Biochemist: The target is 5-carboxymethyl-2-hydroxymuconate isomerase from Rhodobacterales.

Target sequence: MPQAELYYSQDLALDAPALLRDIEAIIHTHDPSSGACKGRAFAVADTHHRHVLLQIALLEKAHRTPAFLQALQDKLAHRIAQGLPSPTALGVELRFLSPHYLTIEV

Starting binder: QPLYSYDGRPLTDEEYEGVVALAYHLVKNGVPKEEAFQAALKAFKVDPDSPAGKVLRRDSERDD

Predicted starting complex, target first:
């Protein structure tokens, strides 16, 4: 269940719920070992330049190689860019979660 | 059925991806996760007790 954080300039007309749903679908289709993605979006009032940043955190696993992650990164960037006006800076970062990561249902 | 042994060679990136993809395809079709990984390892001729087999099984036990 990857963690996703989406930060965007609030003046962008961005359908955050739809985008978070598509991000989850892209991740799960690319990596069937991933469960439901815990996504959240932040409309940011004060940004220098107009931009979007997606940060994804995954557990380190043997099949999650640099090439595997690069391919996922490209798919995510392509989907996000589809709805953005030009020019908009887009960053997509994938990183590994700390070994001290706990997820439970209470 | 007999298990095939490998001479300890490392798996390629494609083999790691392939084992995981097959295992979770089986899980999606109702196979319990441990059995799905055993079947996927066998299909790729990976000894479950090899270093690669152990890593793949350990990874299967962790959820993000």
């Amino acid at each position: 269940m990857p963690q996703a954080e989406l930060y965007y300039s609030q003046d962008l007309a961005l359908d955050a719920p739809a985008l978070l749903r598509d991000i989850e679908a892209i991740i799960h289709t690319h990596d069937p070992s991933s469960g439901a993605c815990k996504g959240r979006a932040f409309a940011v009032a004060d940004t220098h330049h107009r931009h979007v940043l997606l940060q994804i955190a995954l557990l380190e696993k043997a099949h999650r190689t640099p090439a595997f992650l690069q391919a996922l990164q490209d798919k995510l960037a392509h989907r996000i860019a589809q709805g953005l006006p030009s020019p908009t800076a887009l960053g997509v970062e994938l990183r590994f979660l700390s070994p001290h990561y706990l997820t439970i249902e209470v | 059925q007999p298990l095939y042994s490998y001479d300890g060679r490392p798996l390629t990136d494609e083999e790691y991806e392939g084992v995981v993809a097959l295992a979770y395809h089986l899980v999606k079709n109702g196979v319990p996760k441990e059995e799905a990984f055993q079947a996927a390892l066998k299909a790729f001729k990976v000894d479950p007790d090899s270093p690669a087999g152990k890593v793949l099984r350990r990874d299967s036990e962790r959820d993000d």

Structural biologist: All structures and outcomes here are computed rather than measured, with variants ranked by a model's assessment of their interfaces.

Biochemist: What happens when the binder takes R to E at position 62, D to V at 63 and D to S at 64?

Structural biologist: In this tail, R62 hydrogen-bonds to target E60 and K61, D63 grazes the surface, and D64 forms a salt bridge with target R64 plus hydrogen bonds to M1, L59 and Y101. The candidate ranks far worse, with no reliable placement. Losing the salt bridge may contribute.

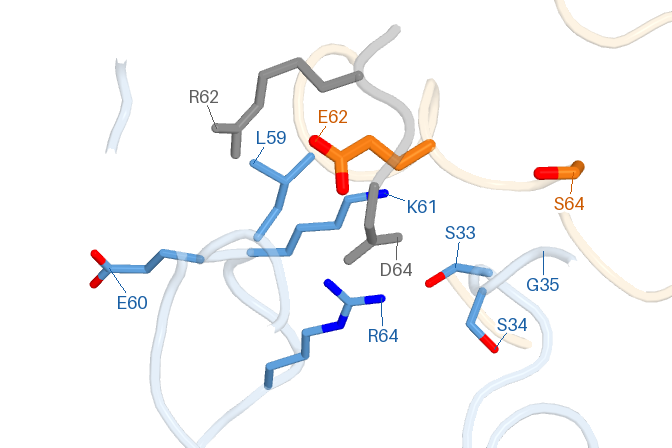
Positions 62 (R to E) and 64 (D to S) overlaid on the parent near target K61 and R64, with old side chains gray, new ones orange and target residues blue. In every panel, a dashed line is a polar contact in that particular model; the text goes by what most predictions agree on, which may be fewer bonds.

Biochemist: And S to R at position 5, with D to F at 13?

Structural biologist: S5 has no steady contact; D13, in the first helix, rests against target T65. This ranks far worse and cannot be placed confidently. Either bulkier residue could be responsible.

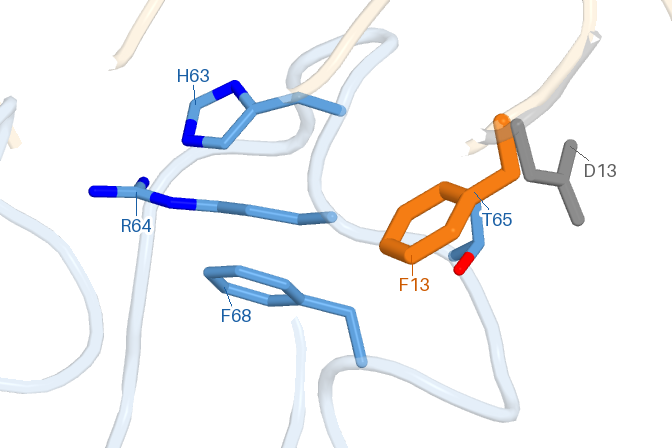
D to F at position 13, overlaid near target T65.

Biochemist: What about D to F at position 13 with R to S at 62?

Structural biologist: Those residues meet target T65 and the E60–K61 loop, respectively. The ranking falls sharply, and the pose is uncertain. Serine may be too short to replace arginine's reach to the E60 backbone.

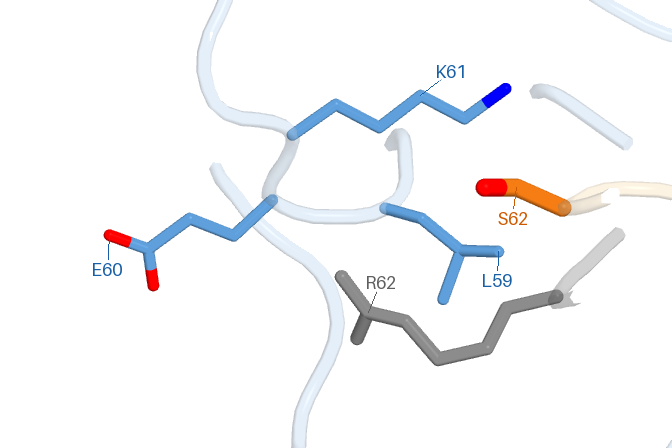
R to S at position 62, near target E60 and K61.

Biochemist: Suppose we take E to F at position 17, V to Q at 20 and D to F at 64?

Structural biologist: E17 touches target F68, V20 touches H63, and D64 pairs with R64. It ranks far worse, without a dependable pose. Phenylalanine cannot form the salt bridge, though the helix changes could matter too.

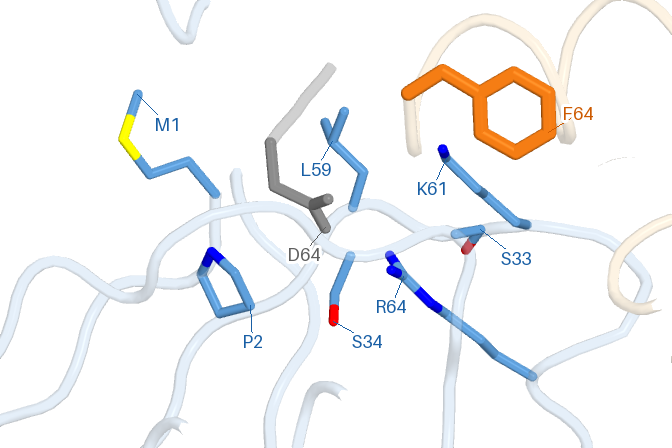
D to F at position 64, overlaid near target L59 and R64.

Biochemist: How about D to N at position 13 and R to K at 62?

Structural biologist: The contacts at stake are with target T65, E60 and K61. The candidate ranks far worse and has no trustworthy placement. Perhaps position 13 needs its charge, or lysine cannot reproduce arginine's hydrogen-bond geometry.

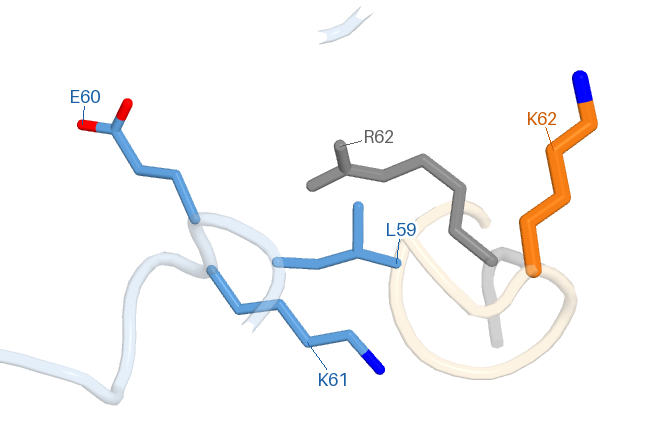
R to K at position 62, overlaid near target E60 and K61.

Biochemist: And R to K at position 62 with D to L at 64?

Structural biologist: Both original residues hydrogen-bond to the target's L59–K61 stretch. Again the ranking is far worse and the pose unresolved. Leucine roughly matches aspartate's shape but lacks its charge, a possible cost beside target R64.

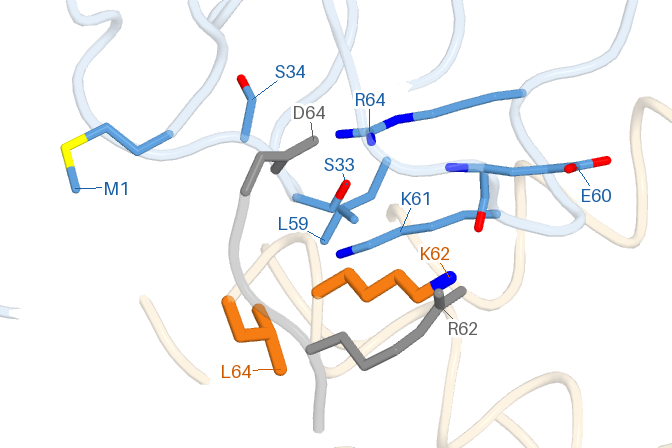
R to K at position 62 and D to L at 64, overlaid near target K61 and R64.

Biochemist: What of E to N at position 17, D to M at 59 and D to E at 64?

Structural biologist: E17 meets target F68, D64 pairs with R64, and D59, in the third helix, hydrogen-bonds to K61 and A62. This ranks far worse, with no convincing pose. Methionine probably forfeits the bond to A62's backbone, and glutamate may be too long.

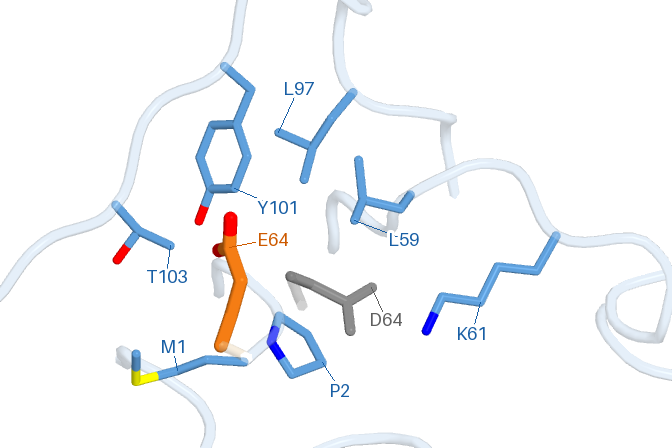
D to E at position 64, overlaid near target M1 and L59.

Biochemist: Next, V to P at position 20, Y to R at 24 and R to K at 62?

Structural biologist: V20 touches target H63, Y24 lies against P32 and S33, and R62 bonds to E60 and K61. It ranks far worse and finds no settled position. Proline may distort the helix. The starting design remains the parent.

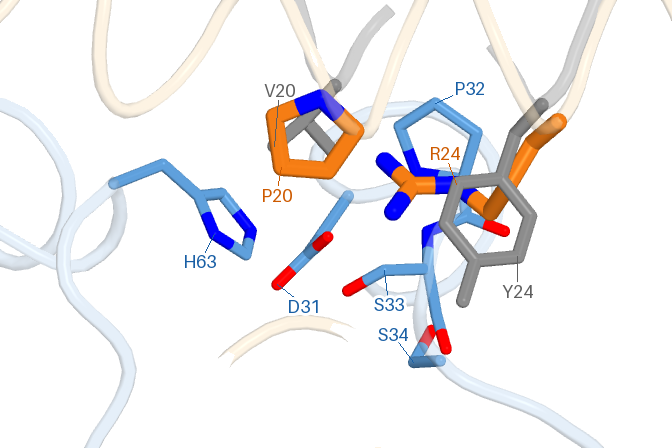
V to P at position 20 and Y to R at 24, overlaid near target H63 and P32.

Biochemist: What about E to D at position 15 and K to Y at 28?

Structural biologist: Neither original residue steadily touches the target. This ranks better and becomes the parent. Binder Y28 now lies against target H28 and P32 and hydrogen-bonds to the P32 backbone, while D15 stays uninvolved. Tyrosine's flat ring and hydroxyl likely explain the gain, though it is not tested alone.

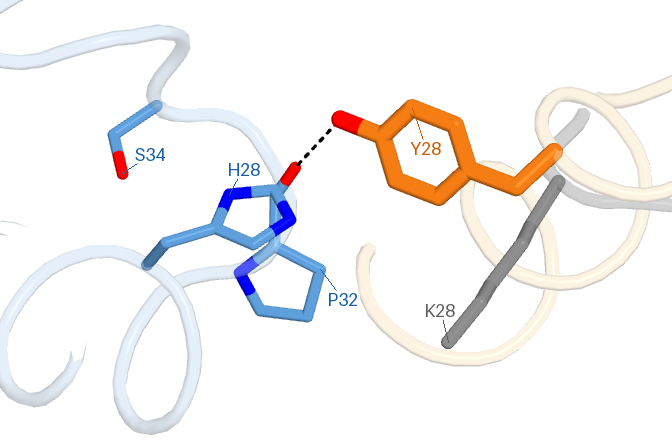
K to Y at position 28, beside target H28 and P32.

Biochemist: And Y to L at position 16, N to Q at 29 and L to F at 56?

Structural biologist: Y16 touches target A62 and H63, N29 has no steady partner, and L56 brushes A62. The candidate ranks better, so all three carry forward. L16 keeps only H63, Q29 and F56 make no lasting contact, and binder Y28 loses its packing against P32. The contacts do not explain the gain.

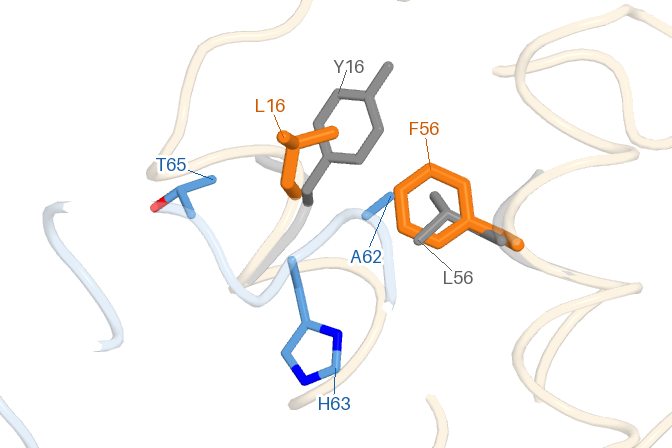
Y to L at position 16 and L to F at 56, near target A62 and H63.

Biochemist: What happens with L to F at position 16, Y to F at 24 and D to I at 59?

Structural biologist: L16 meets target H63, Y24 covers P32 and S33, and D59 engages K61 and A62. It ranks far worse, and its placement is doubtful. Isoleucine's side chain cannot hydrogen-bond to A62, which is one possible cause.

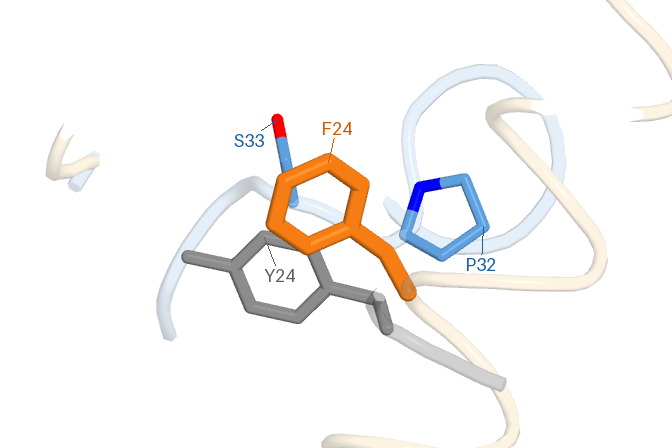
Y to F at position 24, near target P32 and S33.

Biochemist: And L to F at position 16, R to E at 62 and D to N at 64?

Structural biologist: L16 touches target H63, R62 contacts L59 and K61, and D64 pairs with R64. The ranking drops steeply, with no credible pose. Reversing one tail charge and removing another may undo that anchor.

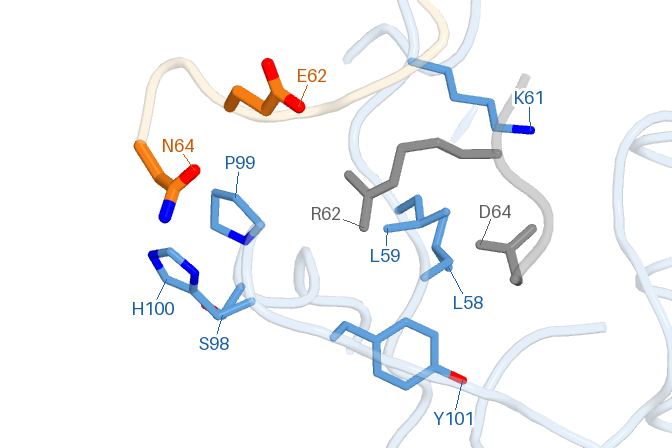
R to E at position 62 and D to N at 64, overlaid near target L59 and K61.

Biochemist: How about Q to N at position 1 and A to S at 21?

Structural biologist: Q1 has no steady contact, and A21 skims target P32. The ranking is about the same, so the parent stays. N1 and S21 behave like their predecessors, suggesting that these peripheral positions tolerate small changes.

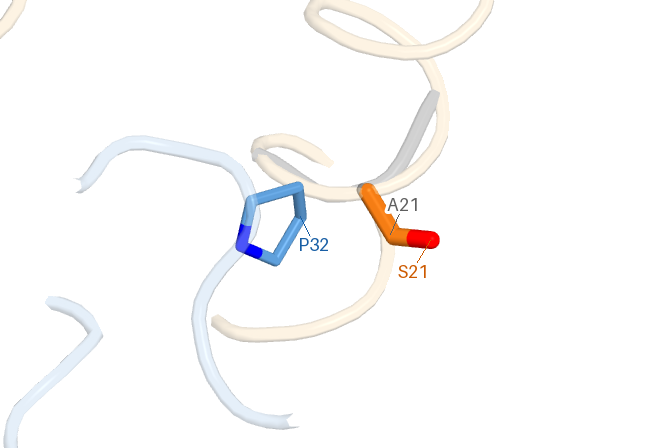
A to S at position 21, near target P32.

Biochemist: And Q to N at position 1, A to L at 23 and F to L at 37?

Structural biologist: None of these steadily contacts the target. This ranks better and is the new parent. The replacements also stay clear, but binder Y28 regains its packing against P32, and D59 recovers a backbone hydrogen bond to K61. The leucines may adjust how the binder's helices sit together.

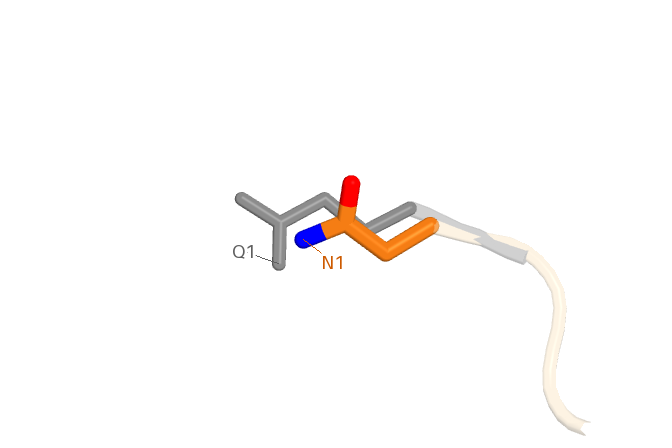
Q to N at position 1, with no target residue close enough to draw.

Biochemist: What about L to Y at position 16, E to Q at 17 and L to F at 37?

Structural biologist: L16 touches target H63, E17 touches F68, and L37 has no target partner. It ranks far worse. Y16 reaches both A62 and H63, Q17 keeps F68, and F37 stays clear, so the contacts leave the drop unexplained. Restoring F37 beside the newer L23 might crowd the fold.

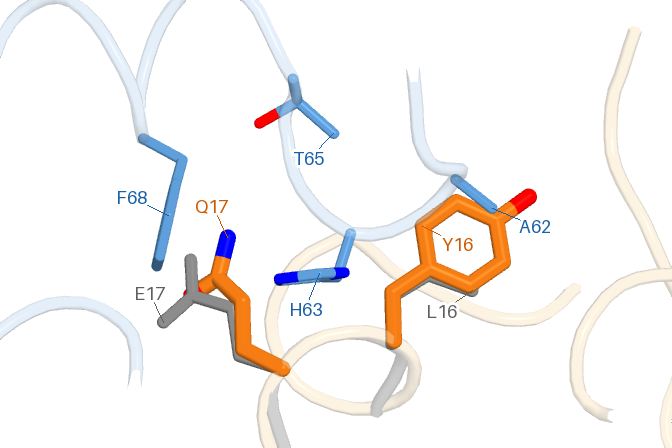
L to Y at position 16 and E to Q at 17, near target H63 and F68.

Biochemist: And L to V at position 3, D to E at 13 and Y to L at 28?

Structural biologist: L3 grazes target A62, D13 meets T65, and Y28 engages target H28 and P32. The result ranks far worse. E13 keeps T65, but V3 and L28 have no steady contact. Losing tyrosine's ring and hydroxyl is the likeliest cause.

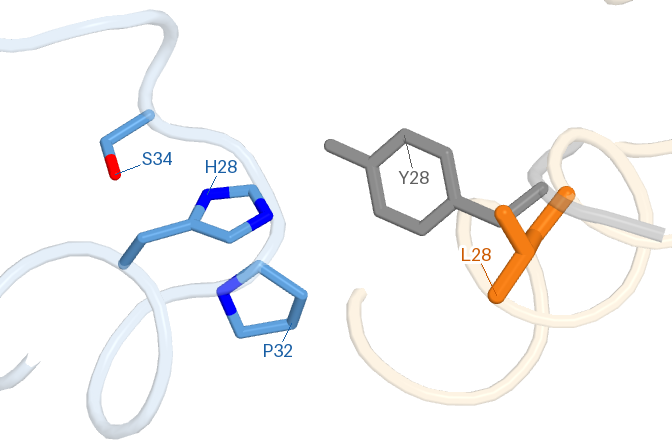
Y to L at position 28, near target H28 and P32.

Biochemist: What of D to K at position 13, V to M at 20 and D to E at 59?

Structural biologist: These meet target T65, H63 and the K61–A62 pair, respectively. The candidate ranks far worse and cannot be positioned reliably. Every replacement is longer, so crowding is plausible, as is a cost from reversing the charge at 13.

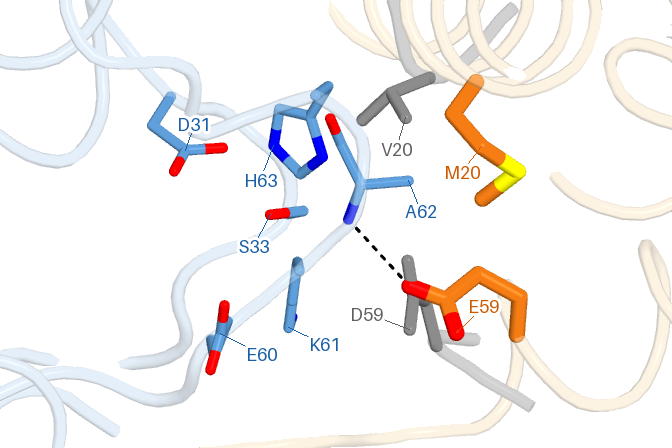
V to M at position 20 and D to E at 59, near target H63 and A62.

Biochemist: And V to T at position 20 with Y to L at 24?

Structural biologist: V20 touches target H63, and Y24 covers P32 and S33. This ranks far worse. The replacements keep those partners and F56 gains A62, but L16 loses H63, and binder Y28 loses target H28 and its hydrogen bond to P32. The helix probably shifts, loosening neighboring contacts.

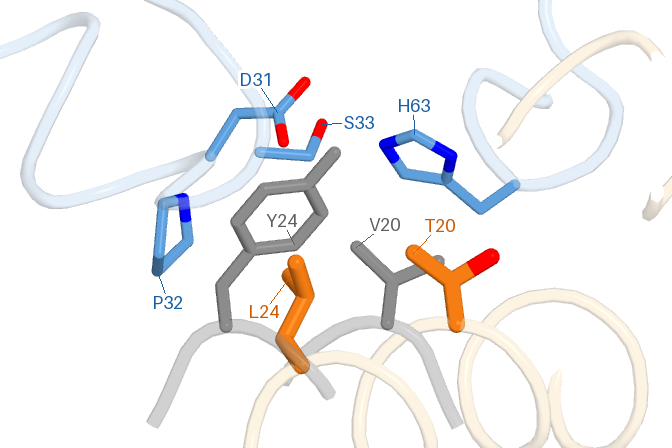
V to T at position 20 and Y to L at 24, near target H63 and P32.

Biochemist: Which design ranks best overall?

Structural biologist: The parent carrying N1, D15, L16, L23, Y28, Q29, L37 and F56. It ranks far better than the start, with a confidently predicted interface.

Its sequence: NPLYSYDGRPLTDEDLEGVVALLYHLVYQGVPKEEALQAALKAFKVDPDSPAGKVFRRDSERDD

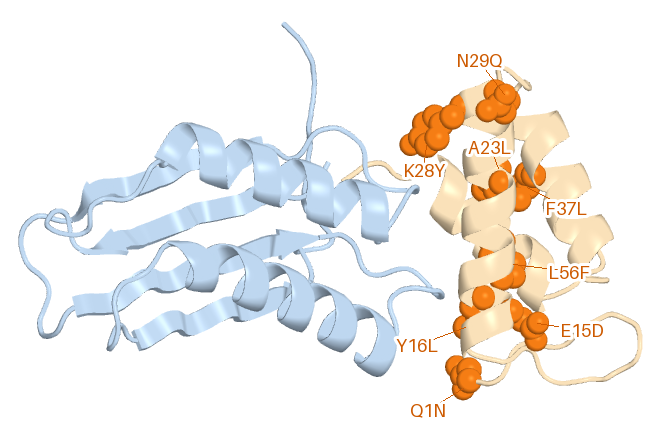
The final complex, with the target pale blue, the binder pale orange and changed side chains as orange spheres.

Biochemist: So what does this target want from a binder?

Structural biologist: The predictions favor two contact regions. Along the binder's first helix, they favor acidic D13 and E17 against target T65 and F68, aliphatic L16 and V20 against H63, and tyrosines at 24 and 28 around P32, with Y28 also reaching target H28 and hydrogen-bonding to the P32 backbone.

At the binder's far end, they favor short, acidic D59 bonding to target A62, R62 reaching the E60 backbone, and D64 pairing with target R64.

They disfavor disturbing those polar anchors, replacing either tyrosine, or putting proline in the first helix. Even conservative replacements appear in candidates that rank far worse, although changes come in groups, so each position's preference remains an inference.